# Antibody mutations against a putative metal-binding protein from Prevotellaceae

The target is a putative metal-binding protein from Prevotellaceae, possibly a single domain of it.

Target sequence: MEYHAHEVLGMMLGQTFTDASLISAMHNTFGNDAKYYSCSQNDMTAEQLIAFLKSKGKFVEVDGGYTVNTAPGGSCGH

Starting antibody Fv, with each chain numbered sequentially: VH: EVKLQQSGAELVKPGASVKLSCTASGFDLTNDYIHWVKQRPGQGLEWIGRIQVSSGSTKYDPKFQGKATITVDMYSNIAYLRLTSLTSEDTAVYYCGRSSIVSPDILWGAGTTVTVSS VL: DIELTQSPSSVPVTLGESVSISCRSSTSLYDYIEGNLLYWFLQRPGQSPQLLIYYASNRASGVSDRFSGSGSGTDFTLRISRVEAGDFGVYYCLQGFSIPYTFGSGTKLEIK

The two are predicted to dock like this:
């Protein structure tokens, strides 16, 4: 099962994460075998998606980790 | 230095198959995609498809489903494009390109010319 | 499939002049996560394409500041200042928003 990156951003709203706790939350929400995609990327692991979102500047650093402040829906519909 | 080296020109007969190679050096395959692009003589560029190197997962333009197969050998860092049931419409230069999950850079190989002639 | 319409199809230019090239998309290429998924390439005669601009407005590494990209959504422009001999060839836009990824038809920049 493949989930869009914006679904992960939506899950993150209102919470603070580390890499470890985000991976755990993604596994609990989407499944241990879930893959992730974006407009330009497909078949990403949880770790690859986190790296992708960091490279796009989508995480805001806070005390104890990072969070997100918005999660608009994706427009490419994959 | 990251480099994509493509195999040499091919002269093939209609109905045959051909397998083109794209050897990558100086990069980490974990985050890479290898794309293939077709350019017929005097014409523009057409995206064929891509392979995610780490997983072997592929995506294709539907126009090339059944015509093109993209594979990769992670041990040798070689990506392949196999074209089957060749016709004159397959005469083109084929380019490989590299993109990354974490970097916006796109690198291109020098291209491989395939000529389908009876 | 997303259609990219480039204009003009060719443009004769004198060395030292500036020129603008247009790429218009049939649908918006803006993504909240990735920005405007529009790329510009130059293909010089007999060569492979070279990335000039990514995400509509960012210059690729090693690309002269004579190249600049602008626009968002559906309308994009590549501007080439003080055209040099090495700038002649065919310019292509590419959308990376939706598979299949598609190129524009090209704009040939040639000596006047």
């Amino acid at each position: 099962m493949e989930y869009h990156a914006h679904e992960v951003l939506g899950m993150m709203l209102g919470q603070t994460f580390t890499d470890a706790s985000l991976i755990s939350a993604m596994h609990n929400t989407f499944g241990n075998d879930a893959k992730y995609y974006s407009c330009s990327q497909n078949d990403m692991t949880a770790e690859q998606l986190i790296a992708f979102l960091k490279s796009k500047g989508k995480f805001v650093e806070v005390d104890g980790g990072y969070t997100v402040n918005t999660a608009p829906g994706g427009s490419c519909g994959h | 230095e990251v480099k994509l080296q493509q195999s040499g020109a091919e002269l093939v007969k209609p109905g045959a198959s051909v397998k083109l190679s794209c050897t990558a050096s100086g990069f980490d395959l974990t985050n890479d995609y290898i794309h293939w692009v077709k350019q017929r003589p005097g014409q523009g560029l057409e995206w064929i498809g891509r392979i995610q190197v780490s997983s072997g997962s592929t995506k294709y333009d539907p126009k090339f489903q059944g015509k093109a197969t993209i594979t990769v050998d992670m041990y040798s860092n070689i990506a392949y494009l196999r074209l089957t049931s060749l016709t004159s419409e397959d005469t083109a230069v084929y380019y490989c390109g590299r993109s990354s999950i974490v970097s916006p850079d796109i690198l291109w190989g020098a291209g491989t010319t395939v000529t389908v002639s009876s | 499939d997303i259609e990219l319409t480039q204009s003009p199809s060719s443009v004769p230019v004198t060395l030292g002049e500036s020129v603008s090239i247009s790429c218009r998309s049939s649908t918006s290429l803006y993504d909240y996560i990735e920005g405007n998924l529009l790329y510009w390439f130059l293909q010089r005669p007999g060569q492979s394409p070279q990335l000039l601009i990514y995400y509509a407005s960012n210059r690729a590494s090693g690309v002269s500041d004579r190249f600049s990209g602008s626009g968002s959504g559906t309308d994009f422009t590549l501007r080439i200042s003080r055209v040099e001999a090495g700038d002649f060839g065919v310019y292509y836009c590419l959308q990376g928003f939706s598979i299949p990824y598609t190129f524009g038809s090209g704009t040939k920049l040639e000596i006047k």

All structures and binding outcomes here come from computed models, not measurements.

## Light-chain Y32W and E34D

With light-chain Y32W and E34D, the modelled interface deteriorates. In CDR-L1, W32 keeps the backbone hydrogen bond to target K58 and packs against L9 and P72, but loses the tyrosine's bond to T70 and its packing on K58. D34 preserves the glutamate's bonds to target S38, C39 and S40 and gains a salt bridge to K56, but no longer lies against F52. The new charge pair apparently does not offset the losses, and the starting design remains the parent.

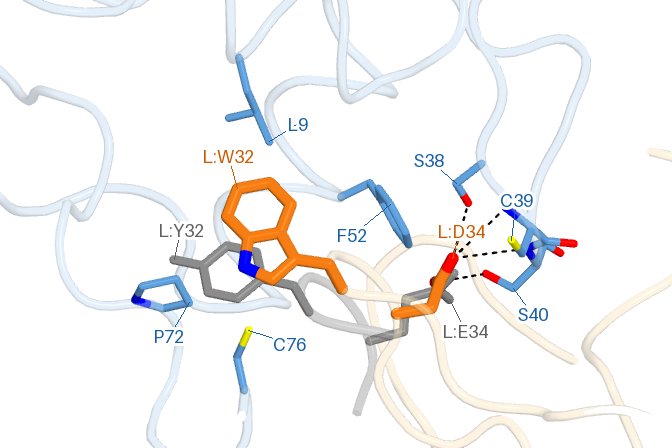
Light-chain Y32W and E34D near target L9, S38–S40, F52 and P72, with old side chains gray, new ones orange and target residues blue. The close-ups each come from a single predicted structure, whose polar contacts are dashed; the description keeps to bonds found in a majority of the models.

## Light-chain L37Y and S98A

The light-chain L37Y and S98A mutant is far less likely to bind, by the model, and cannot be placed reliably on the target. In the parent, L37 of CDR-L1 rests against target C39, while S98 of CDR-L3 has no consistent partner. A tyrosine may be too bulky beside that cysteine, but the two effects cannot be separated.

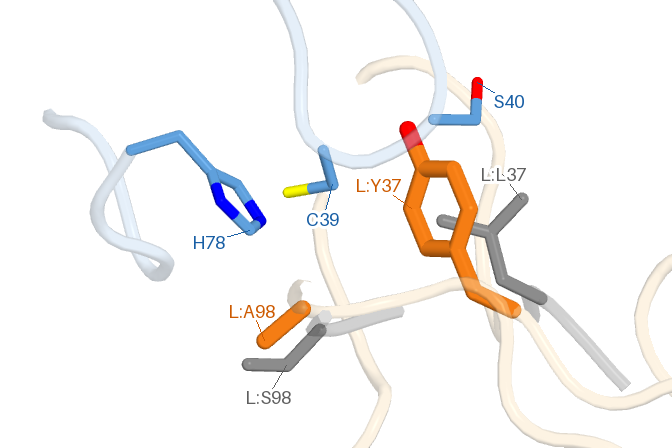
Light-chain L37Y and S98A with target C39, S40 and H78.

## Heavy-chain S54A and S100R

Heavy-chain S54A and S100R improve the modelled interface, and this mutant becomes the parent. The direct contacts do not explain why: A54 in CDR-H2 gives up a hydrogen bond to target Q48, and R100 in CDR-H3 only grazes Q41, as the serine did.

Elsewhere, heavy-chain N31 picks up a bond to target Q48, heavy-chain V102 settles against S55 and light-chain Y32 packs against T70, while heavy-chain Q52 lets go of N42 and D43. The benefit may lie in this rearrangement, which cannot be assigned to either mutation.

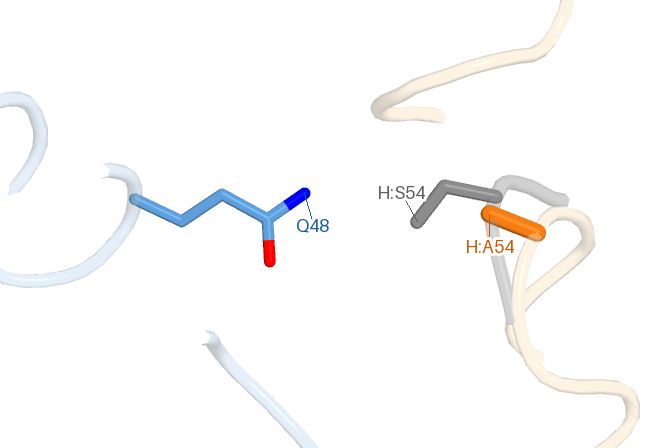
Heavy-chain S54A beside target Q48.

## Heavy-chain Y33F and light-chain Y32V

Pairing heavy-chain Y33F with light-chain Y32V makes the modelled interface deteriorate sharply, leaving no dependable pose. The parent's heavy-chain Y33, in CDR-H1, packs against target Q41 and hydrogen-bonds to it and to the N42 backbone. Phenylalanine keeps the ring but lacks the hydroxyl. Valine, meanwhile, removes the light-chain ring that spans target L9, K58, T70 and P72, so two separate patches are disturbed at once.

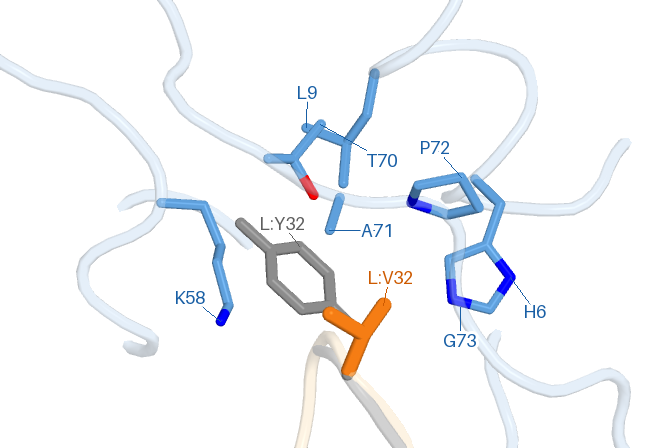
Light-chain Y32V among target L9, K58, T70 and P72.

## Light-chain Y32V

On its own, light-chain Y32V is less likely to bind than the parent, by the model. The backbone bond to target K58 survives, but the short side chain trades the tyrosine's broad packing for a contact with G73. Neighbouring light-chain I33 also loses target L53 and K56, so the ring probably helps seat the loop. Because this mutant still finds a pose, heavy-chain Y33F likely contributed to the larger loss in the pair.

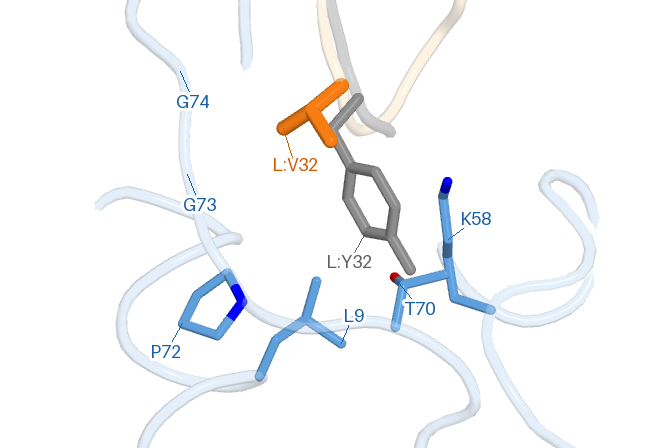
Light-chain Y32V with target L9, K58, T70, P72 and G73.

## Heavy-chain Y33H and light-chain I33W

Binding becomes much less likely in the model with heavy-chain Y33H and light-chain I33W, and no reliable complex emerges. The parent's light-chain I33 sits in a largely hydrophobic pocket formed by target A5, H6, L9, F52, L53, K56 and K58, where an indole may well not fit. Histidine is shorter than tyrosine and may fall short of target Q41 and N42. Either change could be responsible.

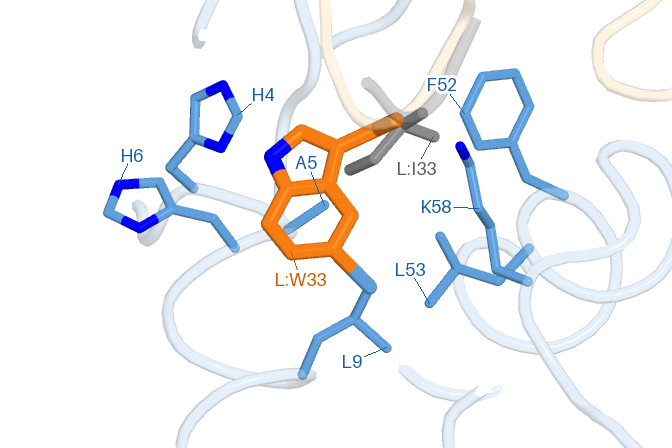
Light-chain I33W among target A5, H6, L9, F52, L53 and K58.

## Light-chain E34R and S98V

Light-chain E34R and S98V cause a severe deterioration of the modelled interface, with the pose left unresolved. The parent's E34 hydrogen-bonds to the side chains of target S38 and S40 and the backbone of C39 and S40. A carboxylate suits such a cluster of donors, whereas arginine is itself a donor and would bring positive charge near target K56. S98 only brushes target G77, making E34R the likelier cause, though it is not isolated.

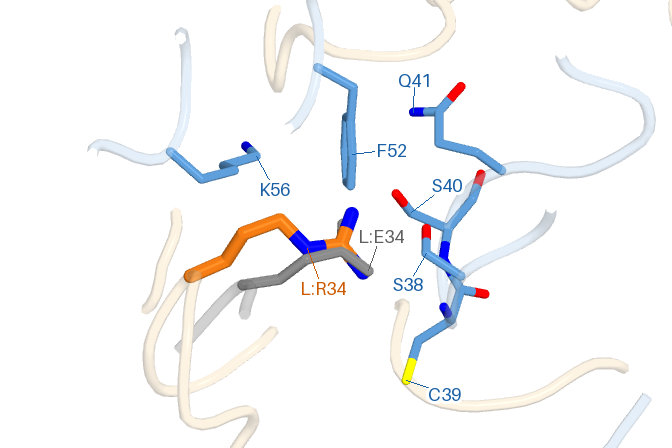
Light-chain E34R laid onto the parent's pose, near target S38–Q41, F52 and K56.

## Heavy-chain S55H

The modelled interface deteriorates with heavy-chain S55H. This CDR-H2 serine already packs against and hydrogen-bonds to target D43. Histidine does both and adds a bond to the D43 backbone, but nearby heavy-chain S57 loses its packing on that residue. The ring may crowd its neighbour, although the contacts give no firm explanation.

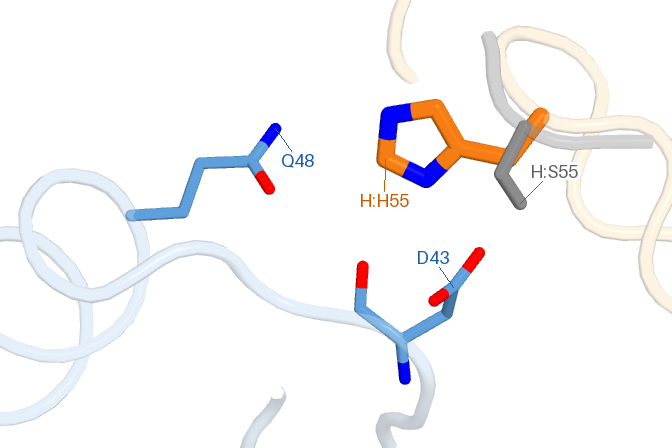
Heavy-chain S55H with target D43 and Q48.

## Light-chain E34S and Y101F

By the model, light-chain E34S with Y101F is far less likely to bind, and its placement is uncertain. Both mutations remove polar groups aimed at the same target loop. Serine is uncharged and probably too short to reproduce the glutamate's bonds to S38–S40, and phenylalanine cannot make the hydroxyl bond from Y101 in CDR-L3 to the C39 backbone. The pair suggests that this loop needs its polar partners, without showing which matters more.

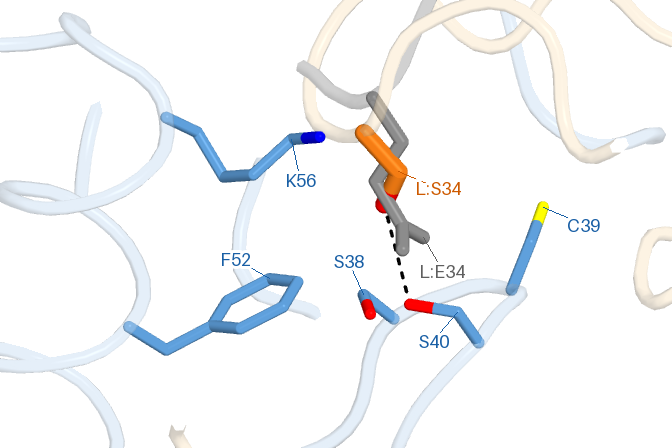
Light-chain E34S beside target S38–S40, F52 and K56.

## Light-chain G96R

Light-chain G96R yields a mutant more likely to bind, by the model, and it is carried forward as the parent. The CDR-L3 glycine makes only glancing contact with target C39 and S40. Arginine packs against S40 and hydrogen-bonds to its backbone, with no other contacts changing. Its long side chain plausibly fills unused space and delivers a donor to an available carbonyl.

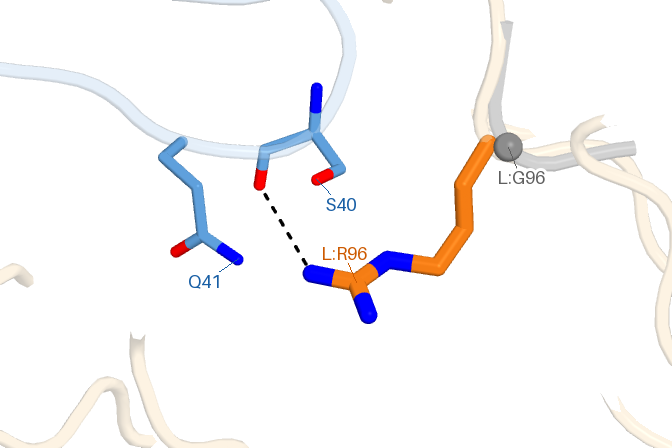
Light-chain G96R with target S40 and Q41.

## Light-chain F97G and Y101K

With light-chain F97G and Y101K, the modelled interface deteriorates markedly. The parent's F97 lies across target C39, S75 and C76, and Y101 bonds to the C39 backbone; glycine and lysine merely skim this region. Heavy-chain Y33, R50 and S57 also lose bonds to target Q41, S40 and N42, respectively. One or both CDR-L3 rings may therefore help hold the target loop in register with the heavy chain.

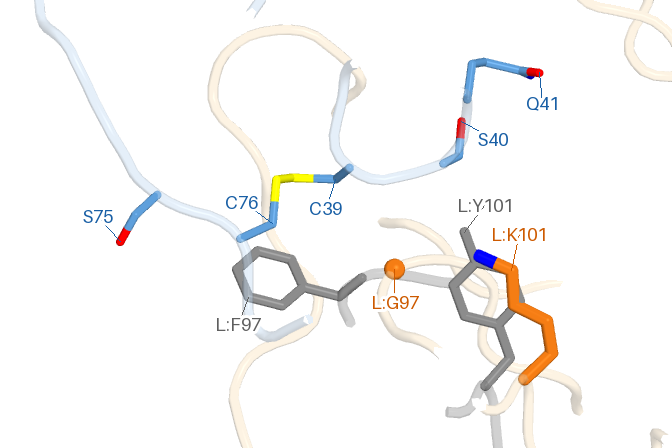
Light-chain F97G and Y101K near target C39–Q41, S75 and C76.

## Light-chain R96N and S98Q

The model makes light-chain R96N with S98Q less likely to bind. N96 loses the arginine's packing and hydrogen bond at target S40, leaving only the faint contact that glycine had. Q98 finds no stable partner, and light-chain I33 slips from target L53 and K56. This fits a need for reach at light-chain position 96, although S98Q may contribute.

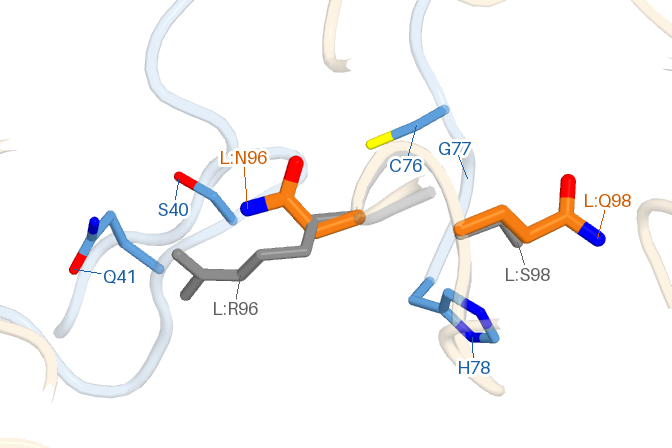
Light-chain R96N and S98Q with target S40, Q41 and C76–H78.

## Heavy-chain I101W and light-chain Y55V

A large deterioration of the modelled interface follows heavy-chain I101W and light-chain Y55V. At the tip of CDR-H3, W101 retains the isoleucine's contacts with target Q41 and F52 but loses M44 and Q48. Heavy-chain V102 leaves target A51 and S55, and heavy-chain N31 loses Q48, as though the indole pushes the antibody off that helix. In CDR-L2, valine also forfeits the tyrosine's hydrogen bond to target K56, so the cost may be shared.

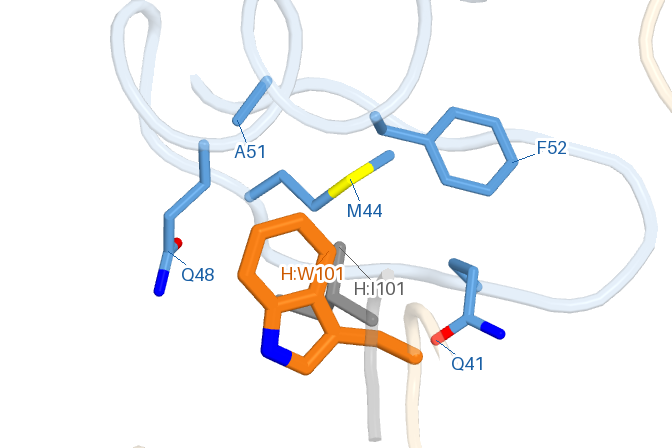
Heavy-chain I101W among target Q41, M44, Q48, A51 and F52.

## Heavy-chain A54D

Heavy-chain A54D leaves the modelled interface essentially unchanged. Alanine has no lasting contact, and aspartate approaches target Q48 without forming a hydrogen bond. This position seems to tolerate a carboxylate without profiting from it here, and the parent keeps A54.

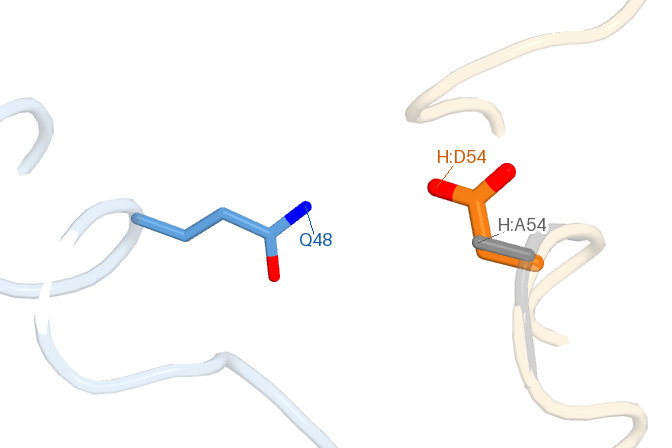
Heavy-chain A54D beside target Q48.

## Light-chain L37G and P100L

Light-chain L37G together with P100L is much less likely to bind, by the model. Glycine abandons the leucine's packing on target C39, while neither residue at CDR-L3 position 100 engages the target. Light-chain I33, E34 and F97 gain contacts, but heavy-chain N31, Y33 and R50 lose contacts with target Q48, Q41 and S40. Removing a proline and introducing a glycine could loosen both loops and shift the whole fit.

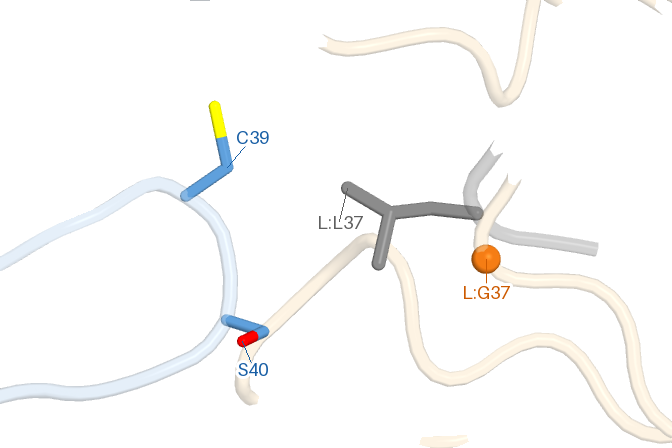
Light-chain L37G with target C39 and S40.

## Heavy-chain R100L and light-chain L37D

The modelled interface deteriorates greatly with heavy-chain R100L and light-chain L37D, to the point that no trustworthy pose remains. Aspartate puts a charge where leucine made nonpolar contact with target C39, probably a poor exchange. Heavy-chain R100 only grazes target Q41, but it may support CDR-H3, so its replacement cannot be discounted.

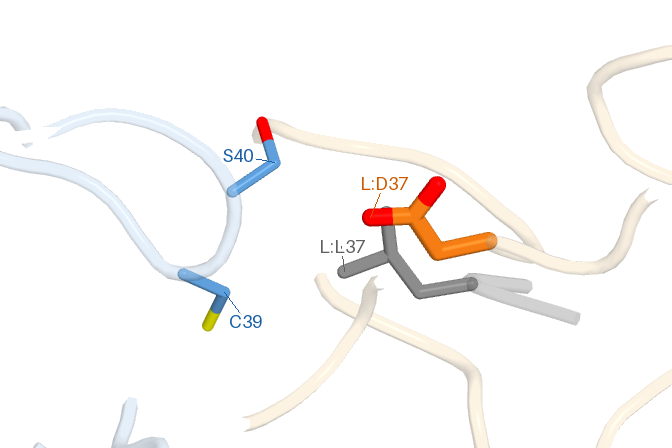
Light-chain L37D near target C39 and S40.

## Heavy-chain A54D and S99N

Combining heavy-chain A54D and S99N improves the modelled interface, giving a new parent. Unlike alanine, D54 hydrogen-bonds to target Q48, and heavy-chain Q52 now does too. N99 in CDR-H3 just reaches target Q41, where serine had no regular contact, while heavy-chain Y33 loses its bond to Q41 and I101 its packing there. Since A54D alone was neutral, the gain appears to need S99N, by itself or through a shift that lets D54 engage.

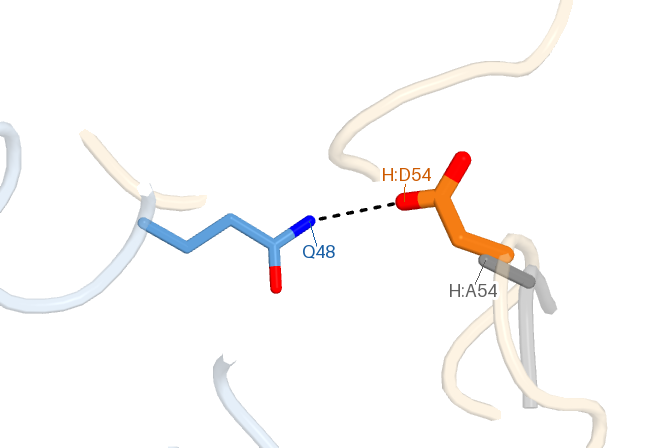
Heavy-chain A54D with target Q48.

## The resulting antibody

This mutant is the best overall and, by the model, far more likely to bind than the starting design, with a confidently predicted interface. It carries heavy-chain S54D (by way of alanine), S99N and S100R, and light-chain G96R.

Final sequence: VH: EVKLQQSGAELVKPGASVKLSCTASGFDLTNDYIHWVKQRPGQGLEWIGRIQVDSGSTKYDPKFQGKATITVDMYSNIAYLRLTSLTSEDTAVYYCGRNRIVSPDILWGAGTTVTVSS VL: DIELTQSPSSVPVTLGESVSISCRSSTSLYDYIEGNLLYWFLQRPGQSPQLLIYYASNRASGVSDRFSGSGSGTDFTLRISRVEAGDFGVYYCLQRFSIPYTFGSGTKLEIK

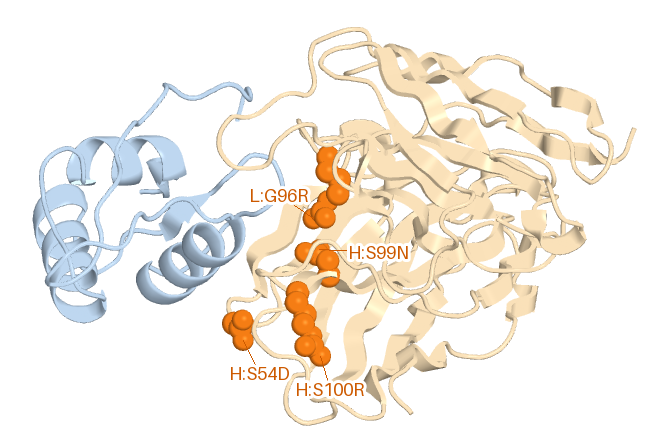
The final complex, with the target pale blue, the antibody pale orange and side chains that differ from the start as orange spheres.

## What the predictions favor

Around the target's S38–D43 loop, the predictions favor polar groups with enough reach: the light-chain E34 carboxylate, the long donor of light-chain R96, the hydroxyls of light-chain Y101 and heavy-chain Y33, and heavy-chain R50. Small serines at heavy-chain 55 and 57 suit target D43. Target C39 is best covered by nonpolar side chains, light-chain L37 and F97.

On the target's helices, they favor medium-sized aliphatic residues, with light-chain I33 against A5, L9 and L53, and heavy-chain I101 and V102 along Q48–S55. Tyrosines at light-chain 32 and 55 serve target K58 and K56. Target Q48 takes hydrogen bonds from heavy-chain N31, Q52 and D54, in a design that also has heavy-chain N99 and R100, whose roles are probably indirect.

The changes to avoid are tryptophan at either isoleucine, loss of the contacting aromatic rings or their hydroxyls, shortening or charge reversal of light-chain E34, replacement of light-chain L37, and histidine at heavy-chain 55. Most were tested only in pairs, so these individual preferences remain inferences.